# Fitting a nanobody to a basic surface of a MarR regulator

A surface rich in lysine and arginine poses a particular chemical problem: a binder must accommodate long, charged side chains and compensate for the water it displaces. The site studied here, on a MarR-family DNA-binding transcriptional regulator from Actinomycetes, combined such a surface, spread over strands and a connecting loop, with a neighbouring helical patch of mixed polarity.

Target sequence: MNHPRRELDPVIHSPVRFSVVAALSGVEQAEFRFIRDTVEVSDSALSQHVAALEQAGYVKVTKGRAGRRAKTWLALTESGRRAFTHHLAVLNRIATEPPQPPPEP

Starting nanobody (VHH): DVQLVESGGGLVQPGGSLRLSCVASGFDLGLYFMGWVRQAPGKGLEWVSDIGSDGDTYYADSVKGRFAISRDNAKNTLYLQMNRLKPEDTAVYYCARHSPGDGDDPIDDIDIAGQGTQVTVSS

The two are predicted to dock like this:
């Protein structure tokens, strides 16, 4: 018997990473600093969370330079969009399904 | 485990050329912002060049026009072609992967680097 929480994605199930993925789900791509300001974290914190999402294959990072300054764009991958949709469905199921009684002896 | 392994360094006379290689394992280097940094004896790290996942290339002013960064995604390998080498190019050269972010200094966003390969330019 498997409780639905086992289907939660541990990469997405973080307050900051969930917020990042949610913000990206509504756009085709966004600037790093726009996401930073939207989710209200520091540059270094966002960088670490985005690196985790990138390693999971959920976010594509495009980076360039103007002189020495980096400019970074973020987008959800198709895999990231599917993982987010599934994670929301699991969260909704946990939150709204009534508890089931234990099996009768 | 992620790993970067540099090779191709050596001793060369001024005006000479070298080609550095960096083999990545544990990740697809074509998906990342990758580059080269160097450290001259007794000095801090100096940014040399980057290549983006889209293929755009970037160079420090000190090497622009002399160095060319490239990659071969099928071999998971990054290259630095160094031409018209000067004694000032003498350094340990490190292959680097950059973290995401908008940092002001290219050195500050390196998350993985290799062991380095020595380049010595002297007569």
């Amino acid at each position: 018997m498997n409780h639905p929480r086992r289907e939660l994605d541990p990469v997405i199930h973080s307050p900051v990473r969930f917020s990042v993925v949610a913000a990206l789900s509504g756009v085709e791509q966004a600037e790093f600093r726009f996401i930073r300001d939207t989710v209200e974290v520091s540059d270094s914190a966002l960088s670490q969370h985005v690196a985790a999402l990138e390693q999971a294959g959920y976010v594509k990072v495009t980076k360039g330079r103007a002189g020495r300054r980096a400019k970074t764009w973020l987008a959800l991958t198709e895999s990231g969009r599917r993982a987010f949709t599934h994670h929301l469905a699991v969260l909704n199921r946990i939150a709204t399904e009534p508890p089931q009684p234990p099996p009768e002896p | 485990d992620v790993q970067l392994v540099e090779s191709g360094g050596g001793l060369v006379q001024p005006g000479g050329s070298l080609r550095l290689s960096c083999v990545a394992s544990g990740f697809d280097l074509g998906l990342y912002f990758m580059g080269w940094v160097r450290q001259a004896p007794g000095k801090g790290l100096e940014w040399v060049s980057d290549i983006g996942s889209d293929g755009d290339t970037y160079y420090a002013d000190s090497v622009k026009g002399r160095f060319a960064i490239s990659r071969d995604n099928a071999k998971n390998t990054l290259y630095l072609q160094m031409n018209r080498l000067k004694p000032e190019d003498t350094a340990v050269y490190y292959c680097a992967r950059h973290s995401p972010g908008d940092g002001d200094d290219p050195i500050d966003d390196i998350d993985i680097a290799g062991q380095g390969t020595q380049v010595t330019v002297s007569s």

Residues were numbered sequentially along each chain, without an antibody numbering scheme. All structures were computed, and every effect on binding was a prediction drawn from them rather than a measurement. Each mutant was compared with the parent sequence, meaning the best design at that point.

## 1. Y58Q

Predicted binding was weaker with Y58Q, and the mutation was discarded. Binder Tyr58 had rested against Gly64 and Arg65 on a target strand. The mutant could not be placed reliably, so it was only an inference that glutamine lacked the broad packing surface supplied by the ring.

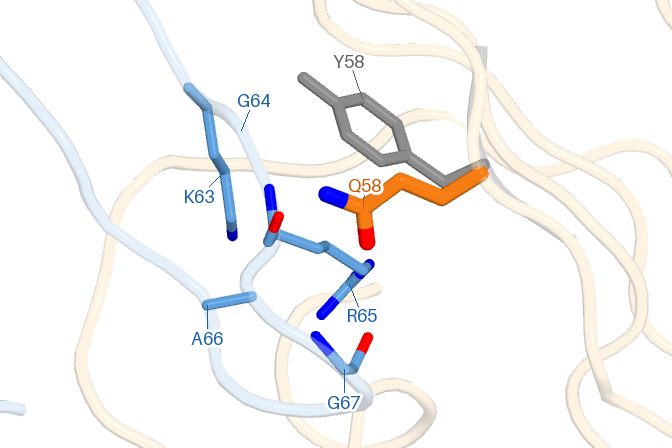
Y58Q laid onto the parent's pose near target Gly64 and Arg65, with the old side chain gray, the new one orange and target residues blue. Dashes in these pictures mark polar contacts in a single prediction; the text goes by what most predictions agree on, which may be fewer bonds.

## 2. F33Y

The F33Y mutant was inferior by the score. Phe33, in the binder's first hypervariable loop, had lain against target Lys63, Gly64 and Arg65. Tyrosine adds only a hydroxyl, which may have been hard to accommodate there, but no dependable pose emerged to test this idea.

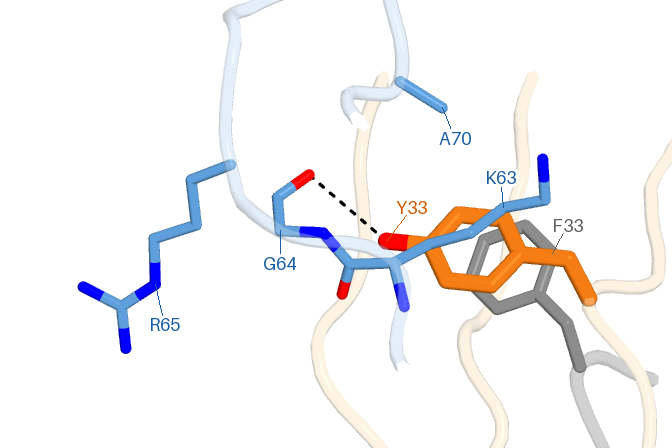
F33Y beside target Lys63, Gly64, Arg65 and Ala70.

## 3. Y32E

With Y32E, the modelled interaction got weaker. Binder Tyr32 had only grazed Glu54 on a target helix. The mutant's orientation remained uncertain, although repulsion between the new carboxylate and that target glutamate was a plausible cause.

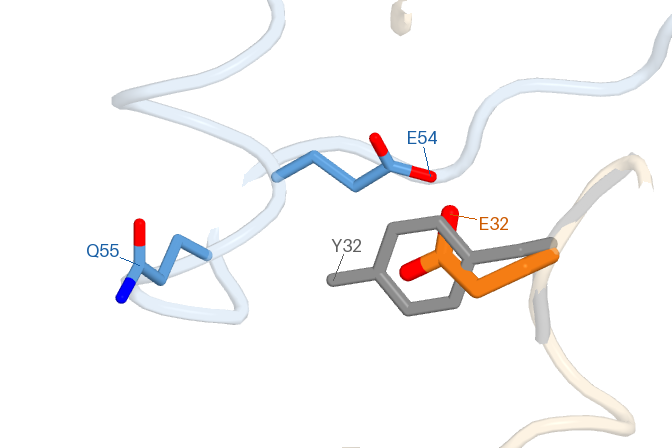
Y32E laid onto the parent's pose near target Glu54 and Gln55.

## 4. Y58R+P100Y

Y58R+P100Y gave weaker predicted binding and no trustworthy pose. Pro100, in the binder's long third hypervariable loop, had contacted target Val50, Ala51 and Val61 and made a backbone hydrogen bond to target Ser47. Tyrosine may have crowded this patch, while arginine at binder position 58 may have repelled target Arg65. The two effects could not be separated.

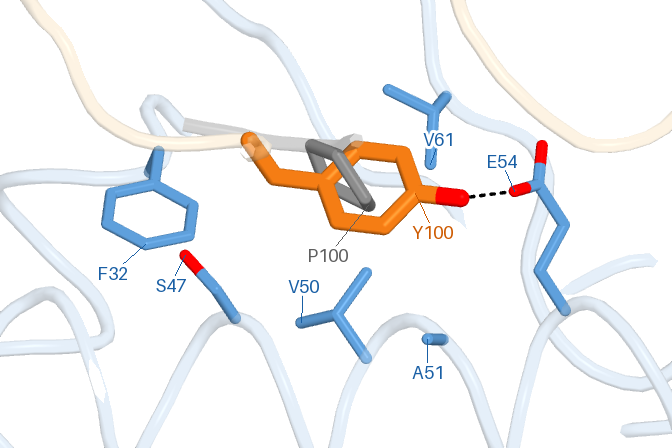
P100Y among target Phe32, Ser47, Val50, Ala51 and Val61.

## 5. G101Y

G101Y was far inferior by the score, leaving the starting design as the parent sequence. The backbone of binder Gly101 had formed hydrogen bonds with target Lys63 and Thr72. Having no side chain probably permitted this close approach, which a large ring would obstruct, though the mutant yielded no reliable complex.

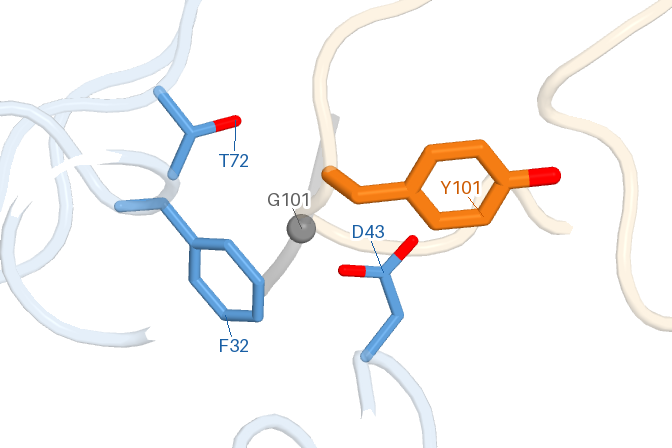
G101Y near target Phe32, Asp43 and Thr72.

## 6. S53Q+P100I

Predicted binding was stronger with S53Q+P100I, which became the parent sequence. Binder Ser53 had scarcely reached target Val61, whereas the longer Gln53 hydrogen-bonded to the target backbone at Val61 and Lys63. Binder Ile100 kept the backbone bond to target Ser47 and packed against target Phe32, Ser47, Val50 and Ala51. An amide suits an exposed strand backbone and a branched hydrocarbon suits an apolar patch, so either mutation could have contributed.

Elsewhere, binder Leu31 gained contact with target Glu54, and binder Asp109 gained a salt bridge to target Arg65. Binder Phe33 lost its packing with target Gly64, while binder Asp102 lost packing with target Phe32 and a hydrogen bond to target Thr72.

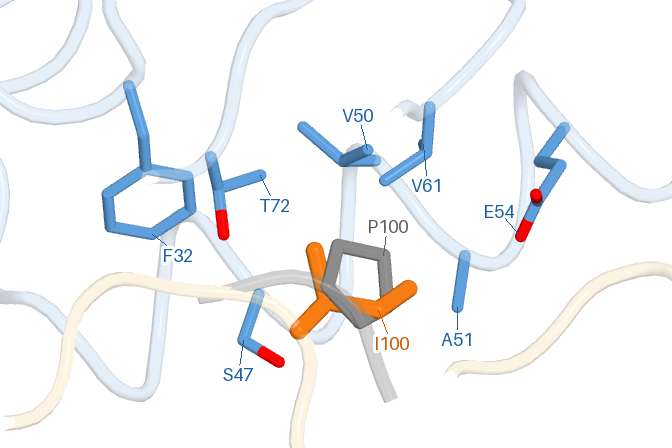
P100I among target Phe32, Ser47, Val50, Ala51 and Val61.

## 7. D54E

The modelled interaction got much weaker with D54E. Binder Asp54 had only brushed target Thr62, and its longer replacement formed a salt bridge with target Lys60. Binder Phe33 regained target Gly64, but packing was lost between binder Leu31 and target Glu54 and between binder Ile100 and target Ser47. These modest shifts did not clearly explain so large a decline, and the new salt bridge was no guarantee of improvement.

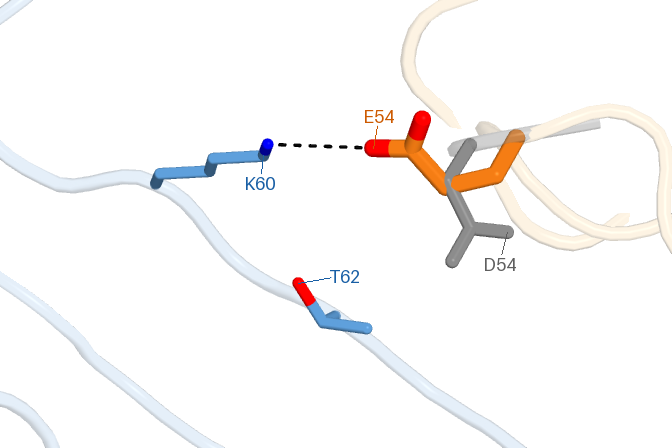
D54E beside target Lys60 and Thr62.

## 8. Q53W+D102W

Q53W+D102W proved far inferior by the score and could not be positioned with confidence. In the parent, binder Gln53 had bonded to the target strand backbone, and binder Asp102 had paired with target Arg33 while bonding to the backbone of target Thr72. The bulky indoles probably could not reproduce these polar interactions, although neither mutation was tested alone.

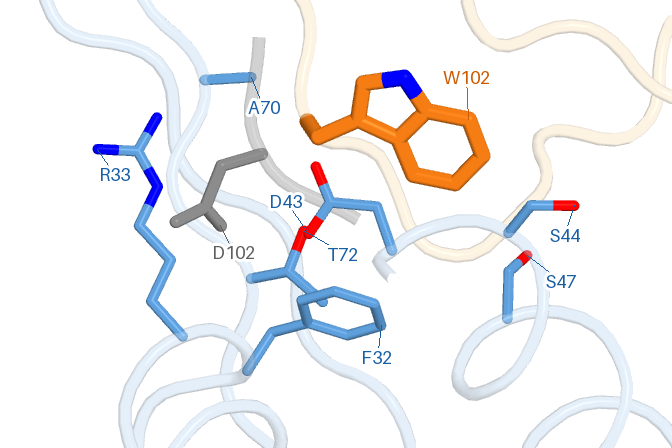
D102W near target Phe32, Arg33, Ala70 and Thr72.

## 9. D56Y

For D56Y, predicted binding was weaker. Neither aspartate nor tyrosine at binder position 56 maintained contact with the target, so the contacts offered no explanation. Asp56 was retained.

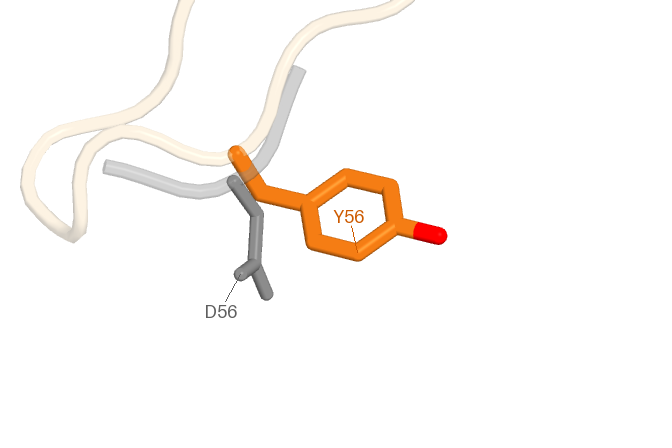
D56Y, with no target residue close enough to be drawn.

## 10. G101Y+D104E

G101Y+D104E made the modelled interaction much weaker and left the pose unresolved. Binder Asp104 had formed a salt bridge with target Arg69, and glutamate preserved the charge while extending its reach. Because G101Y alone had been very damaging in an earlier parent, disruption of the close backbone approach at Gly101 was the likelier cause.

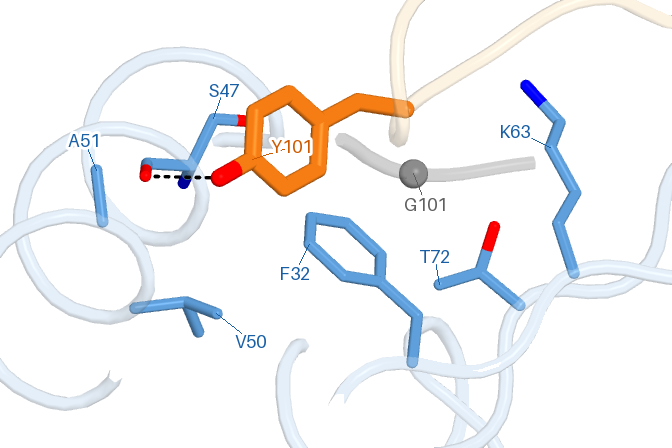
G101Y near target Phe32, Ser47, Lys63 and Thr72.

## 11. Y58K+D104Q

Predicted binding was much weaker for Y58K+D104Q. The binder gave up both the ring that had covered target Gly64 and Arg65 and the carboxylate that had paired with target Arg69. No convincing pose was obtained, but both mutations shifted the binder's charge in the positive direction, which presumably suited this basic surface poorly.

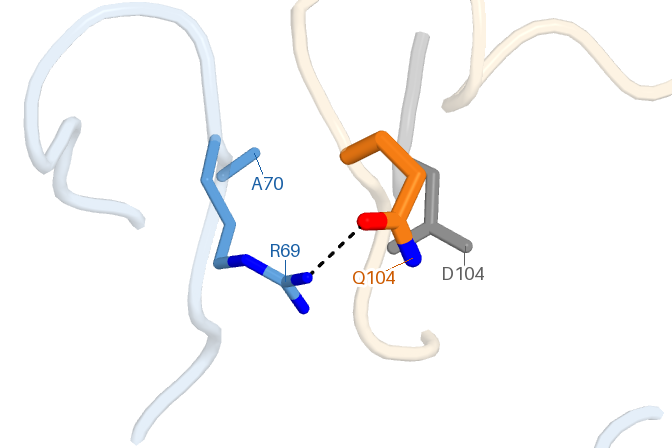
D104Q beside target Arg69 and Ala70.

## 12. F33P

By the score, F33P was far inferior to the parent sequence. Binder Phe33 had lain against target Lys63 and Arg65, whose long aliphatic stems can pack well with an aromatic ring. Proline removed that ring and may also have distorted the local backbone, although the mutant's placement was too uncertain to show this.

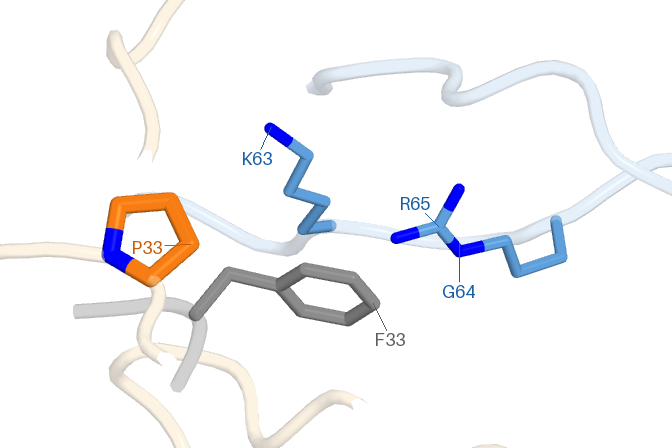
F33P beside target Lys63, Gly64 and Arg65.

## 13. F33Y+D109S

The modelled interaction got much weaker with F33Y+D109S, again without a credible pose. Binder Phe33 and Asp109 had engaged the same target residues, Lys63 and Arg65, through packing and salt bridges respectively. The decline exceeded that of F33Y alone, suggesting an added cost for losing the charge, although the parents differed.

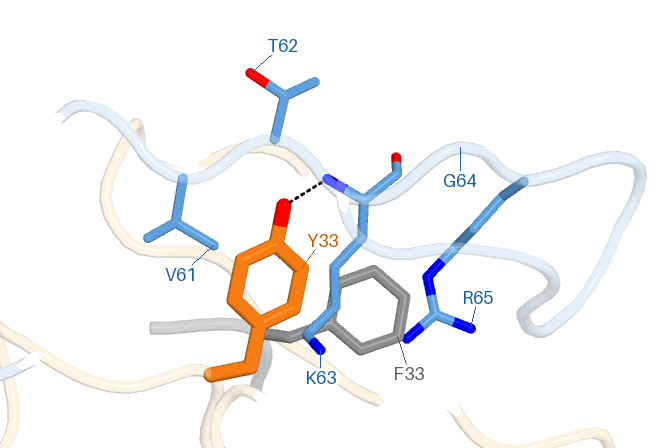
F33Y along the target strand from Val61 to Arg65.

## 14. Y32K

Y32K was superior by the score and joined S53Q and P100I in the parent sequence. Binder Tyr32 had made only marginal contact with target Ala51, whereas Lys32 formed a salt bridge with target Glu54. Binder Gln53 also gained packing against target Thr62. Together with the weaker prediction for Y32E, this suggested that position 32 responded to a local negative charge on an otherwise largely basic site.

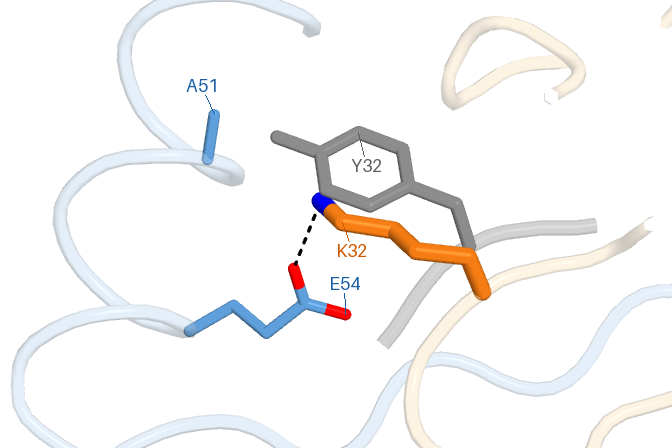
Y32K beside target Ala51 and Glu54.

## 15. I100L

With I100L, predicted binding was much weaker. Binder Ile100 had contacted target Phe32, Val50 and Ala51 and made a backbone hydrogen bond to target Ser47, but Leu100 met only target Val50 and Val61. Binder Gln53 lost its packing with target Thr62, and binder Asp102 came close to the like charge of target Glu31. Moving the side-chain branch by one carbon appeared sufficient to change how the loop was seated.

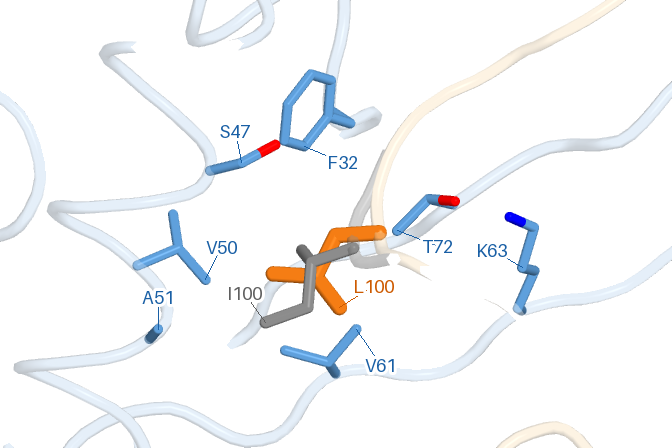
I100L among target Phe32, Ser47, Val50, Ala51 and Val61.

## 16. Y58D+G101Q

The Y58D+G101Q mutant was far inferior by the score, and its binding geometry remained undefined. It removed the binder ring lying over target Gly64 and Arg65 and added a side chain where binder Gly101 had approached target Lys63 and Thr72. Either could have been responsible, and any attraction between the new aspartate and target Arg65 did not compensate.

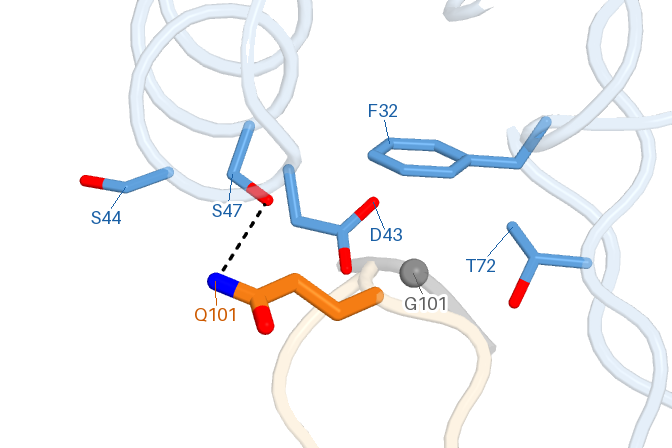
G101Q near target Phe32, Asp43, Ser47 and Thr72.

## 17. D102M

D102M left the modelled interaction much weaker. Binder Asp102 had packed against target Arg33 and Lys71, formed a salt bridge with that arginine and bonded to the backbone of target Thr72. Methionine offered only packing, against target Phe32 and Arg33. The parent's salt bridge between binder Asp54 and target Lys60 also disappeared. Hydrophobic contact was apparently a poor substitute for these polar links.

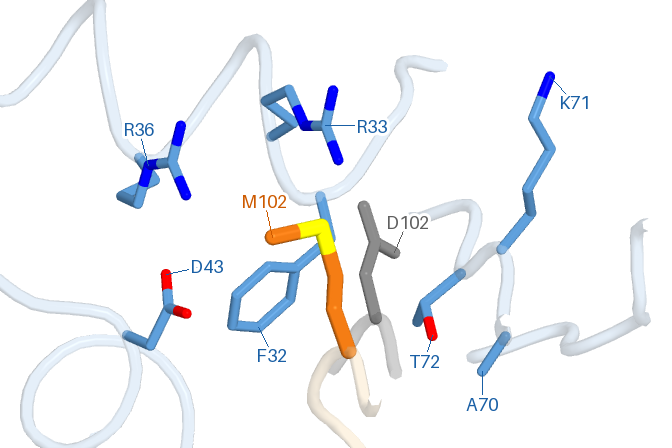
D102M near target Phe32, Arg33, Lys71 and Thr72.

## 18. S99D

Predicted binding was weaker with S99D, so serine was kept. Binder Asp99 preserved the backbone hydrogen bond to target Lys63 and added a bond to target Ser47, while binder Asp102 gained one to target Thr72. These gains did not explain the outcome, although another charge in an already acidic loop may have carried a cost.

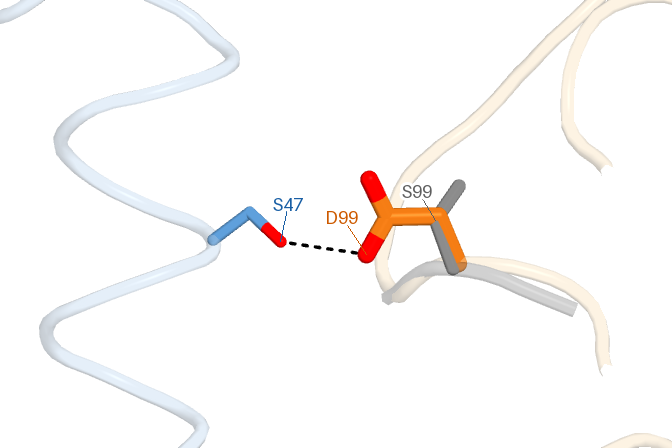
S99D beside target Ser47.

## The resulting design and the preferences of the site

The best design overall carried Y32K+S53Q+P100I. It was far superior to the start by the score, and its interface was predicted with moderate confidence.

Final sequence: DVQLVESGGGLVQPGGSLRLSCVASGFDLGLKFMGWVRQAPGKGLEWVSDIGQDGDTYYADSVKGRFAISRDNAKNTLYLQMNRLKPEDTAVYYCARHSIGDGDDPIDDIDIAGQGTQVTVSS

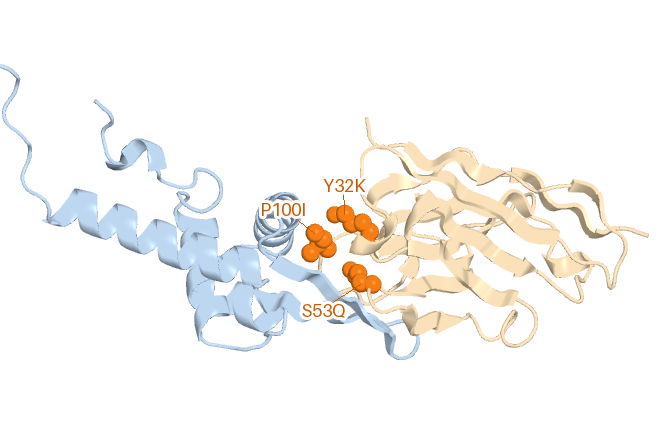
The final complex, with the target pale blue, the binder pale orange and the side chains changed by Y32K+S53Q+P100I as orange spheres.

Against the target's basic strands and loop, the predictions favored aromatic packing surrounded by carboxylates. Binder Phe33, Trp47 and Tyr58, together with Pro106, lay against target Arg65. Binder Asp50 paired with the same arginine, while binder Asp109 bridged target Lys63 and Arg65. Binder Asp54, Asp102, Asp104 and Asp105 paired with target Lys60, Arg33, Arg69 and Arg68, respectively. Several of these positions were never varied, so their roles rested on modelled contacts alone.

Towards the helical patch, the predictions favored lysine at binder position 32, opposite target Glu54, and isoleucine at position 100, against target Phe32, Val50 and Ala51. Binder Ser99, Gly101 and Gly103 held the long loop to the target through backbone hydrogen bonds. Binder Gln53 added bonds to the target backbone, although its benefit was never isolated.

The predictions argued against adding bulk at binder position 101, replacing the rings at 33 or 58, removing the charge at 102, or introducing acids at 32 or 99. Even the conservative mutations F33Y, D54E and I100L weakened predicted binding, suggesting that this site selected for side-chain length and shape as well as chemical class.